# Sequence variants of a minibinder against a bacterial DUF3127 protein

The target is a bacterial DUF3127 domain-containing protein.

Target sequence: MFKISGILKVKNDTVQVSEKFSKREFVLTDNASMYPQDIMFQLTQDKCSLIDGFNMQDQIEVSFNLRGREWTSPQGEVKYFNTLEAWRIEKVGTPSMGGGIPSGGPTAMSLDPIATPSASTAPSDDDDLPF

Starting binder sequence: SNMSPEEAAYEYYSMADYIEGGGVFSEKEIEELFREIDRLVNEGKAEEAYKLVLKYLDEYEERLKNQ

All structures here are predicted, and each binding outcome is computed from the modelled interface rather than measured.

## Trial 1: Pro5 to Glu

Mutating Pro5 to Glu in helix 1 of the binder lowers predicted affinity. The proline rests against target Trp71 and Pro74, whereas the variant cannot be placed reliably on the target. A flexible, charged side chain is probably a poor substitute for a compact ring on this nonpolar patch. The starting binder remains the parent sequence, on which the next variant is built.

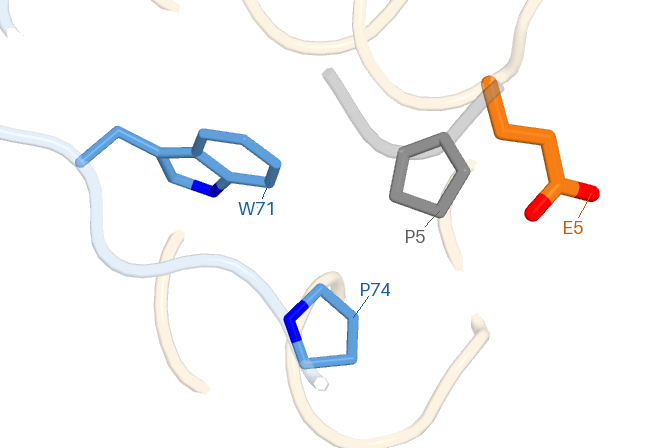
Pro5 to Glu, overlaid on the parent pose near target Trp71 and Pro74, with the old side chain gray, the new one orange and target residues blue. Dashes in these pictures mark polar contacts in a single prediction; only those that persist from model to model count as bonds in the text.

## Trial 2: Asp58 to Glu

With Asp58 changed to Glu in helix 3, the binder is predicted to bind about as well as before. Either acid lies against target Lys20 and forms a salt bridge with it, which suggests that the flexible lysine accommodates the extra methylene group. The parent sequence keeps Asp58.

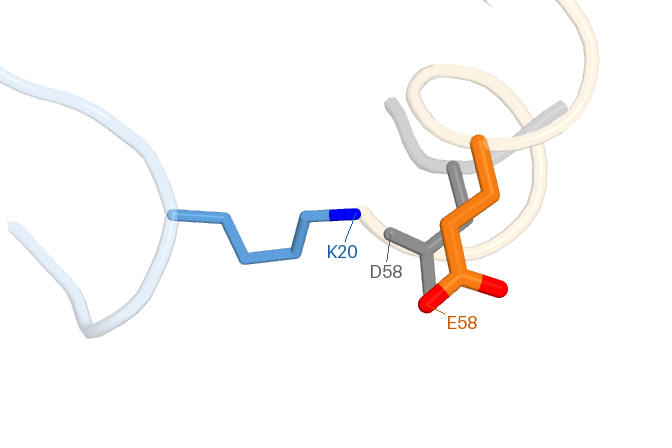
Asp58 to Glu, shown with target Lys20.

## Trial 3: Glu20 to Ala and Gly21 to Glu

The helix 1 mutations Glu20 to Ala and Gly21 to Glu together leave predicted affinity essentially unchanged. Ala20 gives up a marginal contact with target Arg69. Glu21 reaches the target where glycine did not, forming a hydrogen bond to Asn65 and a salt bridge with Arg67. These polar contacts may only repay the cost of displacing water, or the mutations may offset each other. Neither is retained.

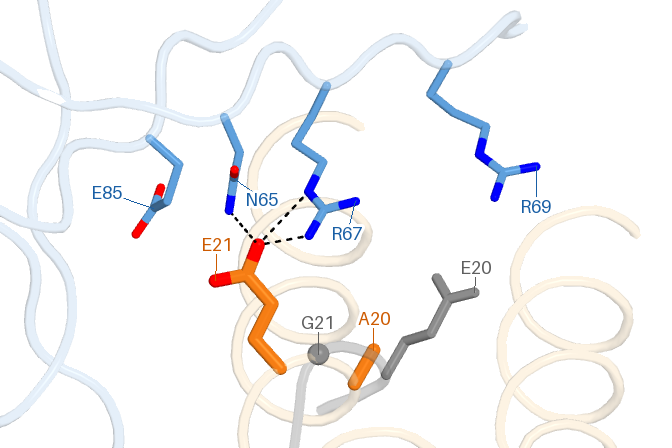
Glu20 to Ala and Gly21 to Glu, with target Asn65, Arg67, Arg69 and Glu85.

## Trial 4: Glu20 to Ser

Glu20 to Ser alone makes no appreciable difference to predicted affinity. The glutamate only grazes target Arg69, and serine has no consistent partner, so shortening this side chain and removing its charge appears to cost little. The parent sequence is unchanged.

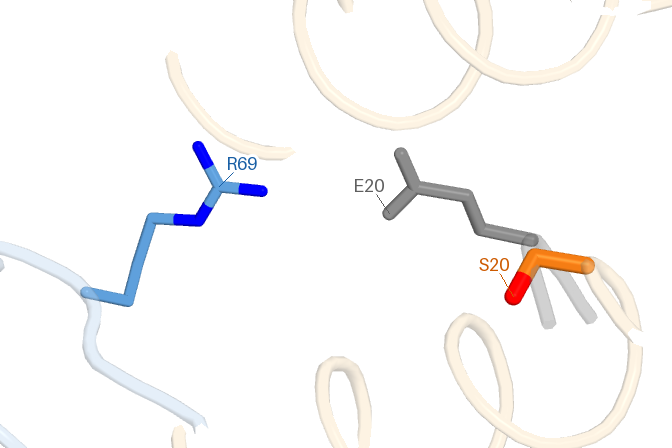
Glu20 to Ser, shown with target Arg69.

## Trial 5: Ala9 to Phe and Tyr13 to His

A variant combining Ala9 to Phe and Tyr13 to His, both in helix 1, is predicted to bind much like the parent sequence. Phe9 keeps the alanine's contacts with target Trp71 and Phe81 and extends to Arg69. His13 stays against target Arg69 but loses the tyrosine's contact with Phe81. Added packing at one position may balance a loss at the other, although the effects are not separated. Both mutations are set aside.

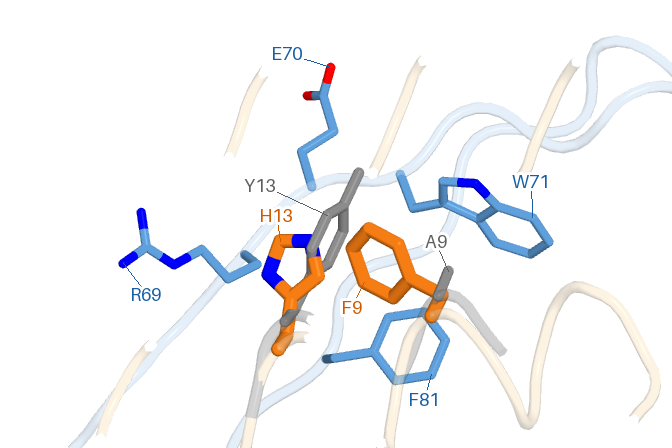
Ala9 to Phe and Tyr13 to His, with target Arg69, Glu70, Trp71 and Phe81.

## Trial 6: Glu20 to Gln

Predicted affinity stays about level when Glu20 is mutated to Gln. The amide preserves the size of the side chain without its charge, and the glancing contact with target Arg69 disappears. As with serine, the result suggests that position 20 contributes little in this parent sequence, which keeps its glutamate.

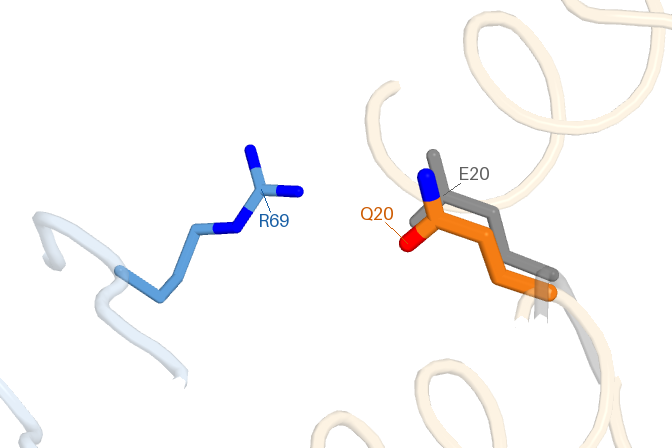
Glu20 to Gln, shown with target Arg69.

## Trial 7: Leu57 to Lys

The helix 3 mutation Leu57 to Lys gives a variant that is predicted to bind worse. Leucine makes a hydrophobic contact with target Phe21, while the lysine variant has no well-defined binding position. A charged group probably suits this aromatic surface less well, and it could also disturb packing between the binder's helices. Leu57 stays.

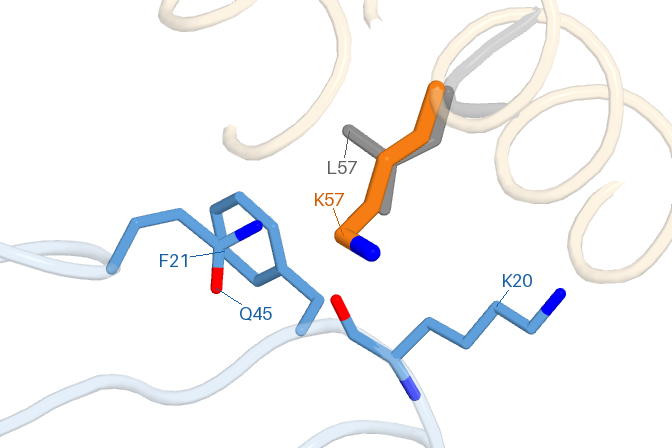
Leu57 to Lys, overlaid on the parent pose with target Lys20, Phe21 and Gln45.

## Trial 8: Glu20 to Phe and Leu54 to Phe

Predicted affinity is lower with Glu20 to Phe in helix 1 and Leu54 to Phe in helix 3. The original residues only brush target Arg69 and Ser18, respectively, and the variant's placement is too uncertain for contacts to explain the loss. Position 20 tolerates smaller or similarly sized residues, but that says little about a bulky ring, so either mutation could be responsible. Neither is kept.

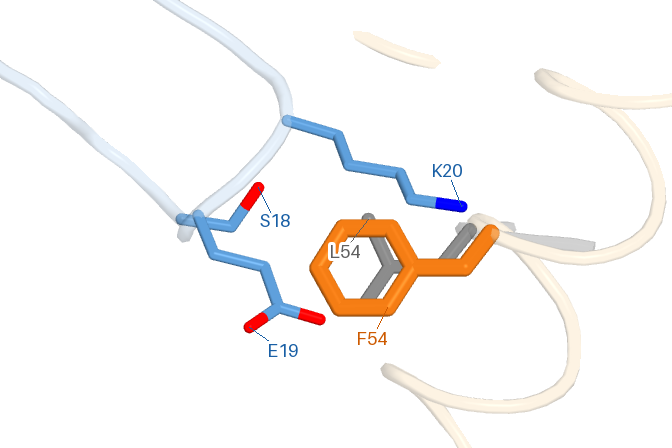
Leu54 to Phe, shown with target Ser18, Glu19 and Lys20.

## Trial 9: Asp58 to Trp

After mutation of Asp58 to Trp, the binder is predicted to bind worse. Tryptophan cannot reproduce the aspartate's salt bridge with target Lys20, and no dependable arrangement of the complex emerges. Since glutamate is tolerated here, negative charge plausibly matters, though the bulk of the indole may also interfere. Asp58 is retained.

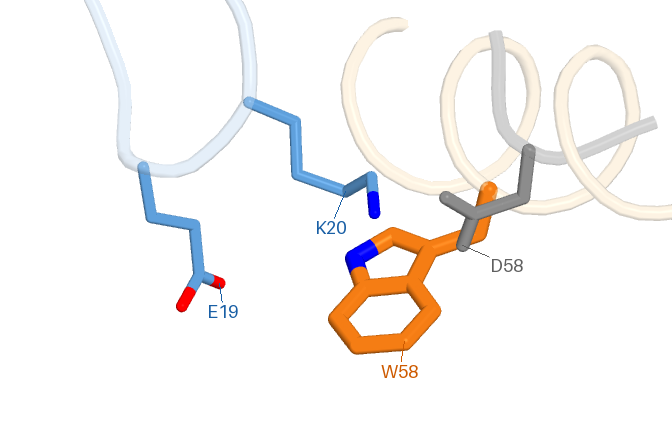
Asp58 to Trp, shown with target Glu19 and Lys20.

## Trial 10: Ser14 to Leu

Mutating Ser14 to Leu in helix 1 raises predicted affinity. Serine forms a hydrogen bond to target Gln42, whereas leucine lies against target Phe21, Lys23 and Thr44. The ring, the lysine's hydrocarbon stem and the threonine's methyl group all offer nonpolar surface, and covering it appears to be worth more than the small polar contact. Leu14 enters the parent sequence.

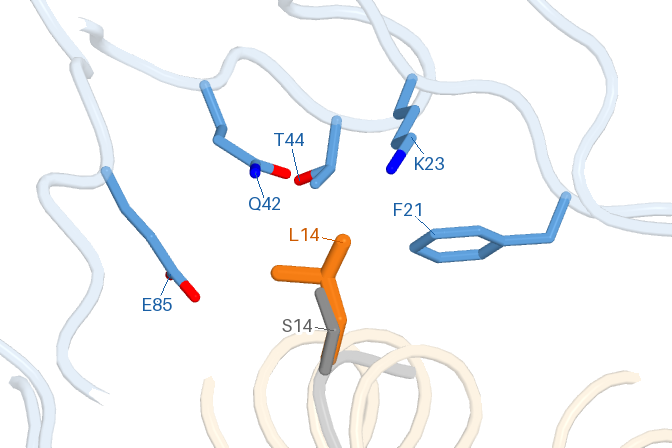
Ser14 to Leu, with target Phe21, Lys23, Gln42, Thr44 and Glu85.

## Trial 11: Met15 to Ile

Met15 to Ile, at the next position in helix 1, has little effect on predicted affinity. Both side chains sit against target Phe21, which seems to accept a linear or a branched hydrophobic partner. The parent sequence keeps Met15.

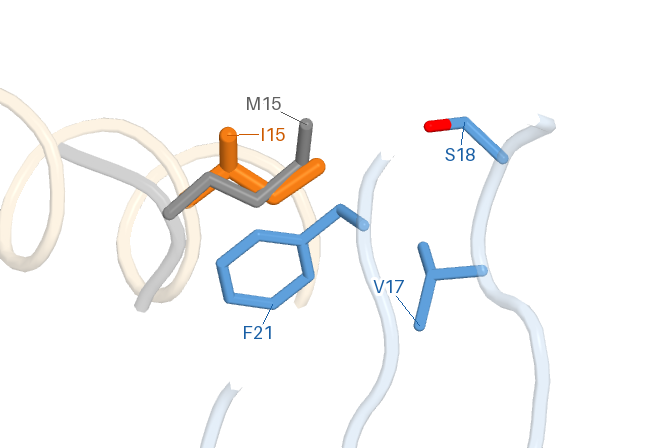
Met15 to Ile, shown with target Val17, Ser18 and Phe21.

## Trial 12: Asp17 to Trp

With Asp17 mutated to Trp in helix 1, the binder is predicted to bind far better. Aspartate touches target Arg67 but also lies close to the like charge of target Glu85. Tryptophan keeps the Arg67 contact and spreads over target Gly68 and Thr83, where glycine's lack of a side chain probably leaves room for a flat ring. Both broader packing and relief of charge repulsion may contribute.

Nearby, binder Tyr10 and Tyr13 gain hydrogen bonds to target Thr83 and Arg69, respectively, while Tyr10 loses its bond to target Gln42. Binder Leu14 trades its contact with target Phe21 for Gln42. Trp17 is carried forward.

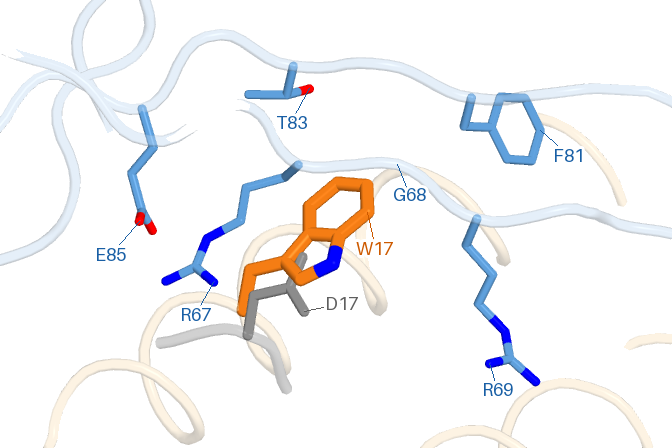
Asp17 to Trp, with target Arg67, Gly68, Arg69, Phe81, Thr83 and Glu85.

## Trial 13: Tyr18 to Asp

Tyr18 to Asp in helix 1 results in lower predicted affinity. The tyrosine covers target Phe21, Thr44 and Gln45. Aspartate still touches Phe21 and Gln45 and forms a hydrogen bond to Thr44, but this apparently does not compensate for replacing a broad aromatic surface with a small charged group. Tyr18 remains in the parent sequence.

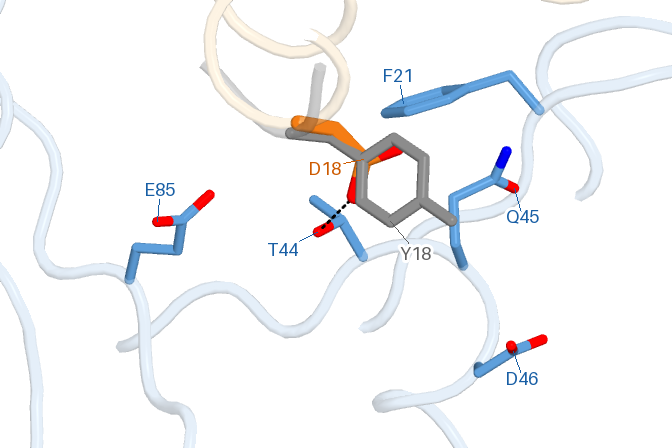
Tyr18 to Asp, with target Phe21, Thr44, Gln45, Asp46 and Glu85.

## Trial 14: Asn42 to Ser and Tyr50 to Leu

When Asn42 to Ser in helix 2 is combined with Tyr50 to Leu in helix 3, predicted affinity is higher. Binder Asn42 forms hydrogen bonds to target Trp71 and the Thr72 backbone and rests against Pro74, while serine only skims Pro74. Leu50 likewise makes less contact with target Ser18 than the tyrosine does.

Binder Tyr10 regains its hydrogen bond to target Gln42, but the contacts at the mutated sites do not explain the improvement, and neither mutation can be credited alone. Both join the parent sequence.

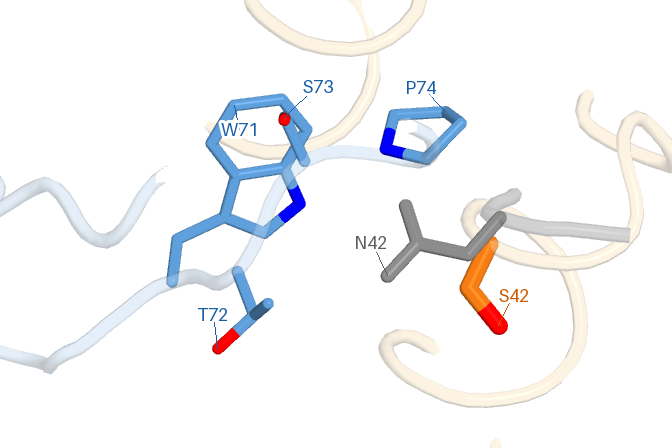
Asn42 to Ser, with target Trp71, Thr72, Ser73 and Pro74.

## Trial 15: Phe34 to Asp

The helix 2 variant Phe34 to Asp is predicted to bind worse. Phenylalanine lies against target Arg69, and aspartate keeps that contact while adding a salt bridge and a backbone hydrogen bond. However, binder Tyr13 loses its hydrogen bond to the same arginine, and binder Glu20 loses a salt bridge that it now makes with target Arg67. The new acid may compete with existing interactions, and the ring may also help support the binder's fold. Phe34 is kept.

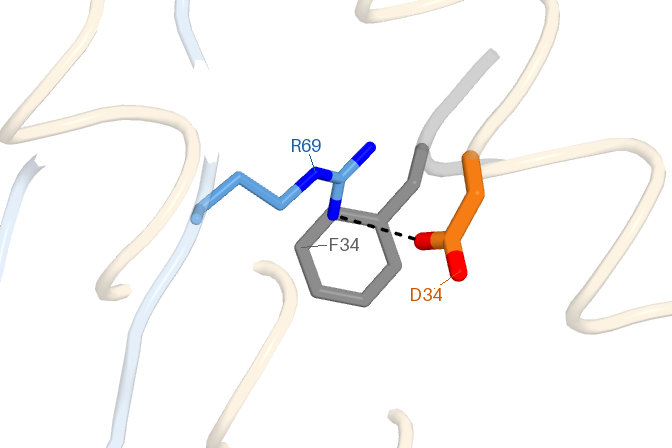
Phe34 to Asp, shown with target Arg69.

## Trial 16: Leu14 to Asp

Leu14 to Asp lowers predicted affinity. In the current parent sequence, leucine sits against target Gln42 and Thr83. Aspartate forms hydrogen bonds to both and a salt bridge with target Lys23, while binder Tyr10 loses its bond to Gln42 and its packing against Thr83. Leucine thus outperforms both serine and aspartate, suggesting that polar contacts here do not repay the cost of shedding water. Leu14 stays.

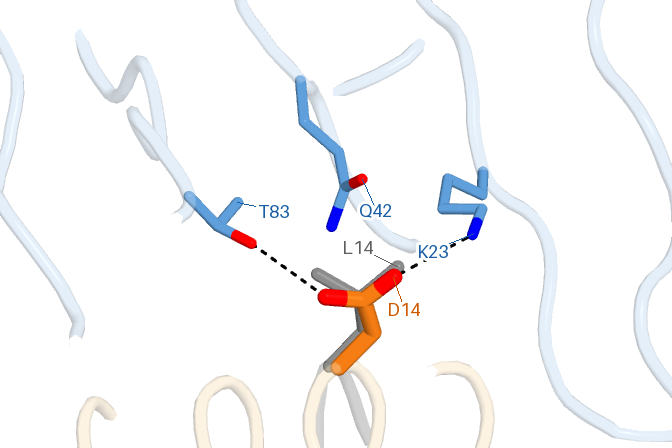
Leu14 to Asp, shown with target Lys23, Gln42 and Thr83.

## Trial 17: Leu14 to Asp and Trp17 to Phe

Pairing Leu14 to Asp with Trp17 to Phe gives a binder that is predicted to bind far worse. Asp14 again engages target Lys23 and Gln42. Phe17 covers target Arg67 and Gly68 but falls short of Thr83, and binder Tyr10 and Tyr13 lose their hydrogen bonds to target Thr83 and Arg69. The drop exceeds that for Asp14 alone, which suggests that the larger indole matters, at least in this background. Neither mutation is adopted.

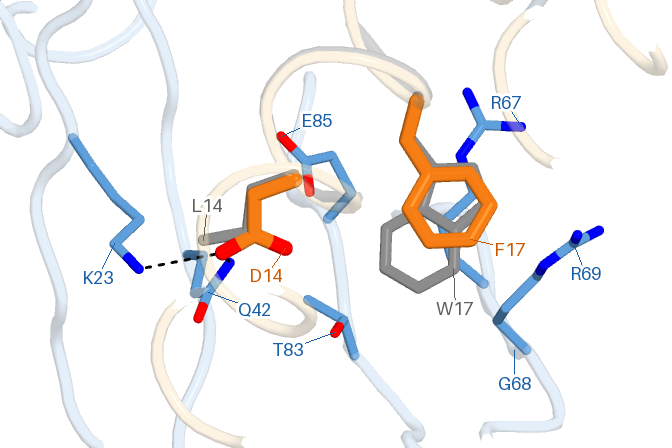
Leu14 to Asp and Trp17 to Phe, with target Lys23, Gln42, Arg67, Gly68, Arg69, Thr83 and Glu85.

## Final sequence and target preferences

The best-ranked variant carries Ser14 to Leu, Asp17 to Trp, Asn42 to Ser and Tyr50 to Leu. Its predicted affinity is far higher than that of the starting binder, and its interface is modelled with confidence.

Final binder sequence: SNMSPEEAAYEYYLMAWYIEGGGVFSEKEIEELFREIDRLVSEGKAEEALKLVLKYLDEYEERLKNQ

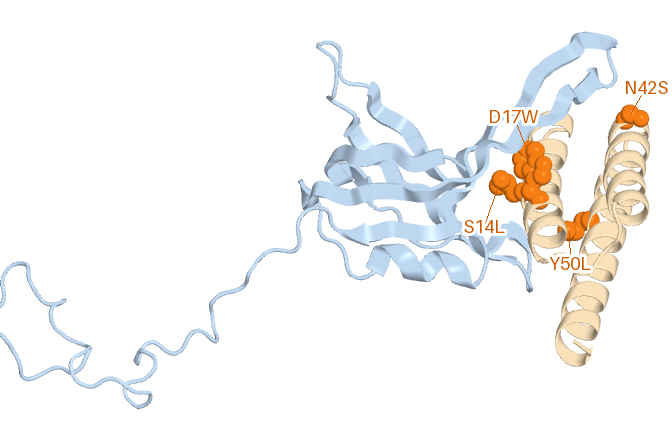
The final complex, with the target pale blue, the binder pale orange and side chains that differ from the start as orange spheres.

The predictions favor an interface carried mainly by nonpolar and aromatic side chains on binder helix 1. Tryptophan at position 17, over target Arg67, Gly68 and Thr83, gives the largest predicted gain. Leucine is preferred at 14 and tyrosine at 18, while methionine or isoleucine serves at 15 against target Phe21. Binder Tyr10 and Tyr13 add packing around target Phe81 and hydrogen bonds to Gln42, Thr83 and Arg69.

Around this center, the models favor proline at 5 beside target Trp71 and Pro74, phenylalanine at 34 against target Arg69, leucine at 57, and either acid at 58 for target Lys20. Binder Ser42 and Leu50 are supported only as a pair. Binder Glu6 and Glu11 form salt bridges with target Lys79 and Lys23, but their importance is untested.

The predictions argue against an acid at 17 near target Glu85, tryptophan at 58, and phenylalanines at both 20 and 54. They also disfavor swapping the packing residues at 5, 14, 18, 34 and 57 for the charged ones tried, even where the replacement adds a hydrogen bond or salt bridge.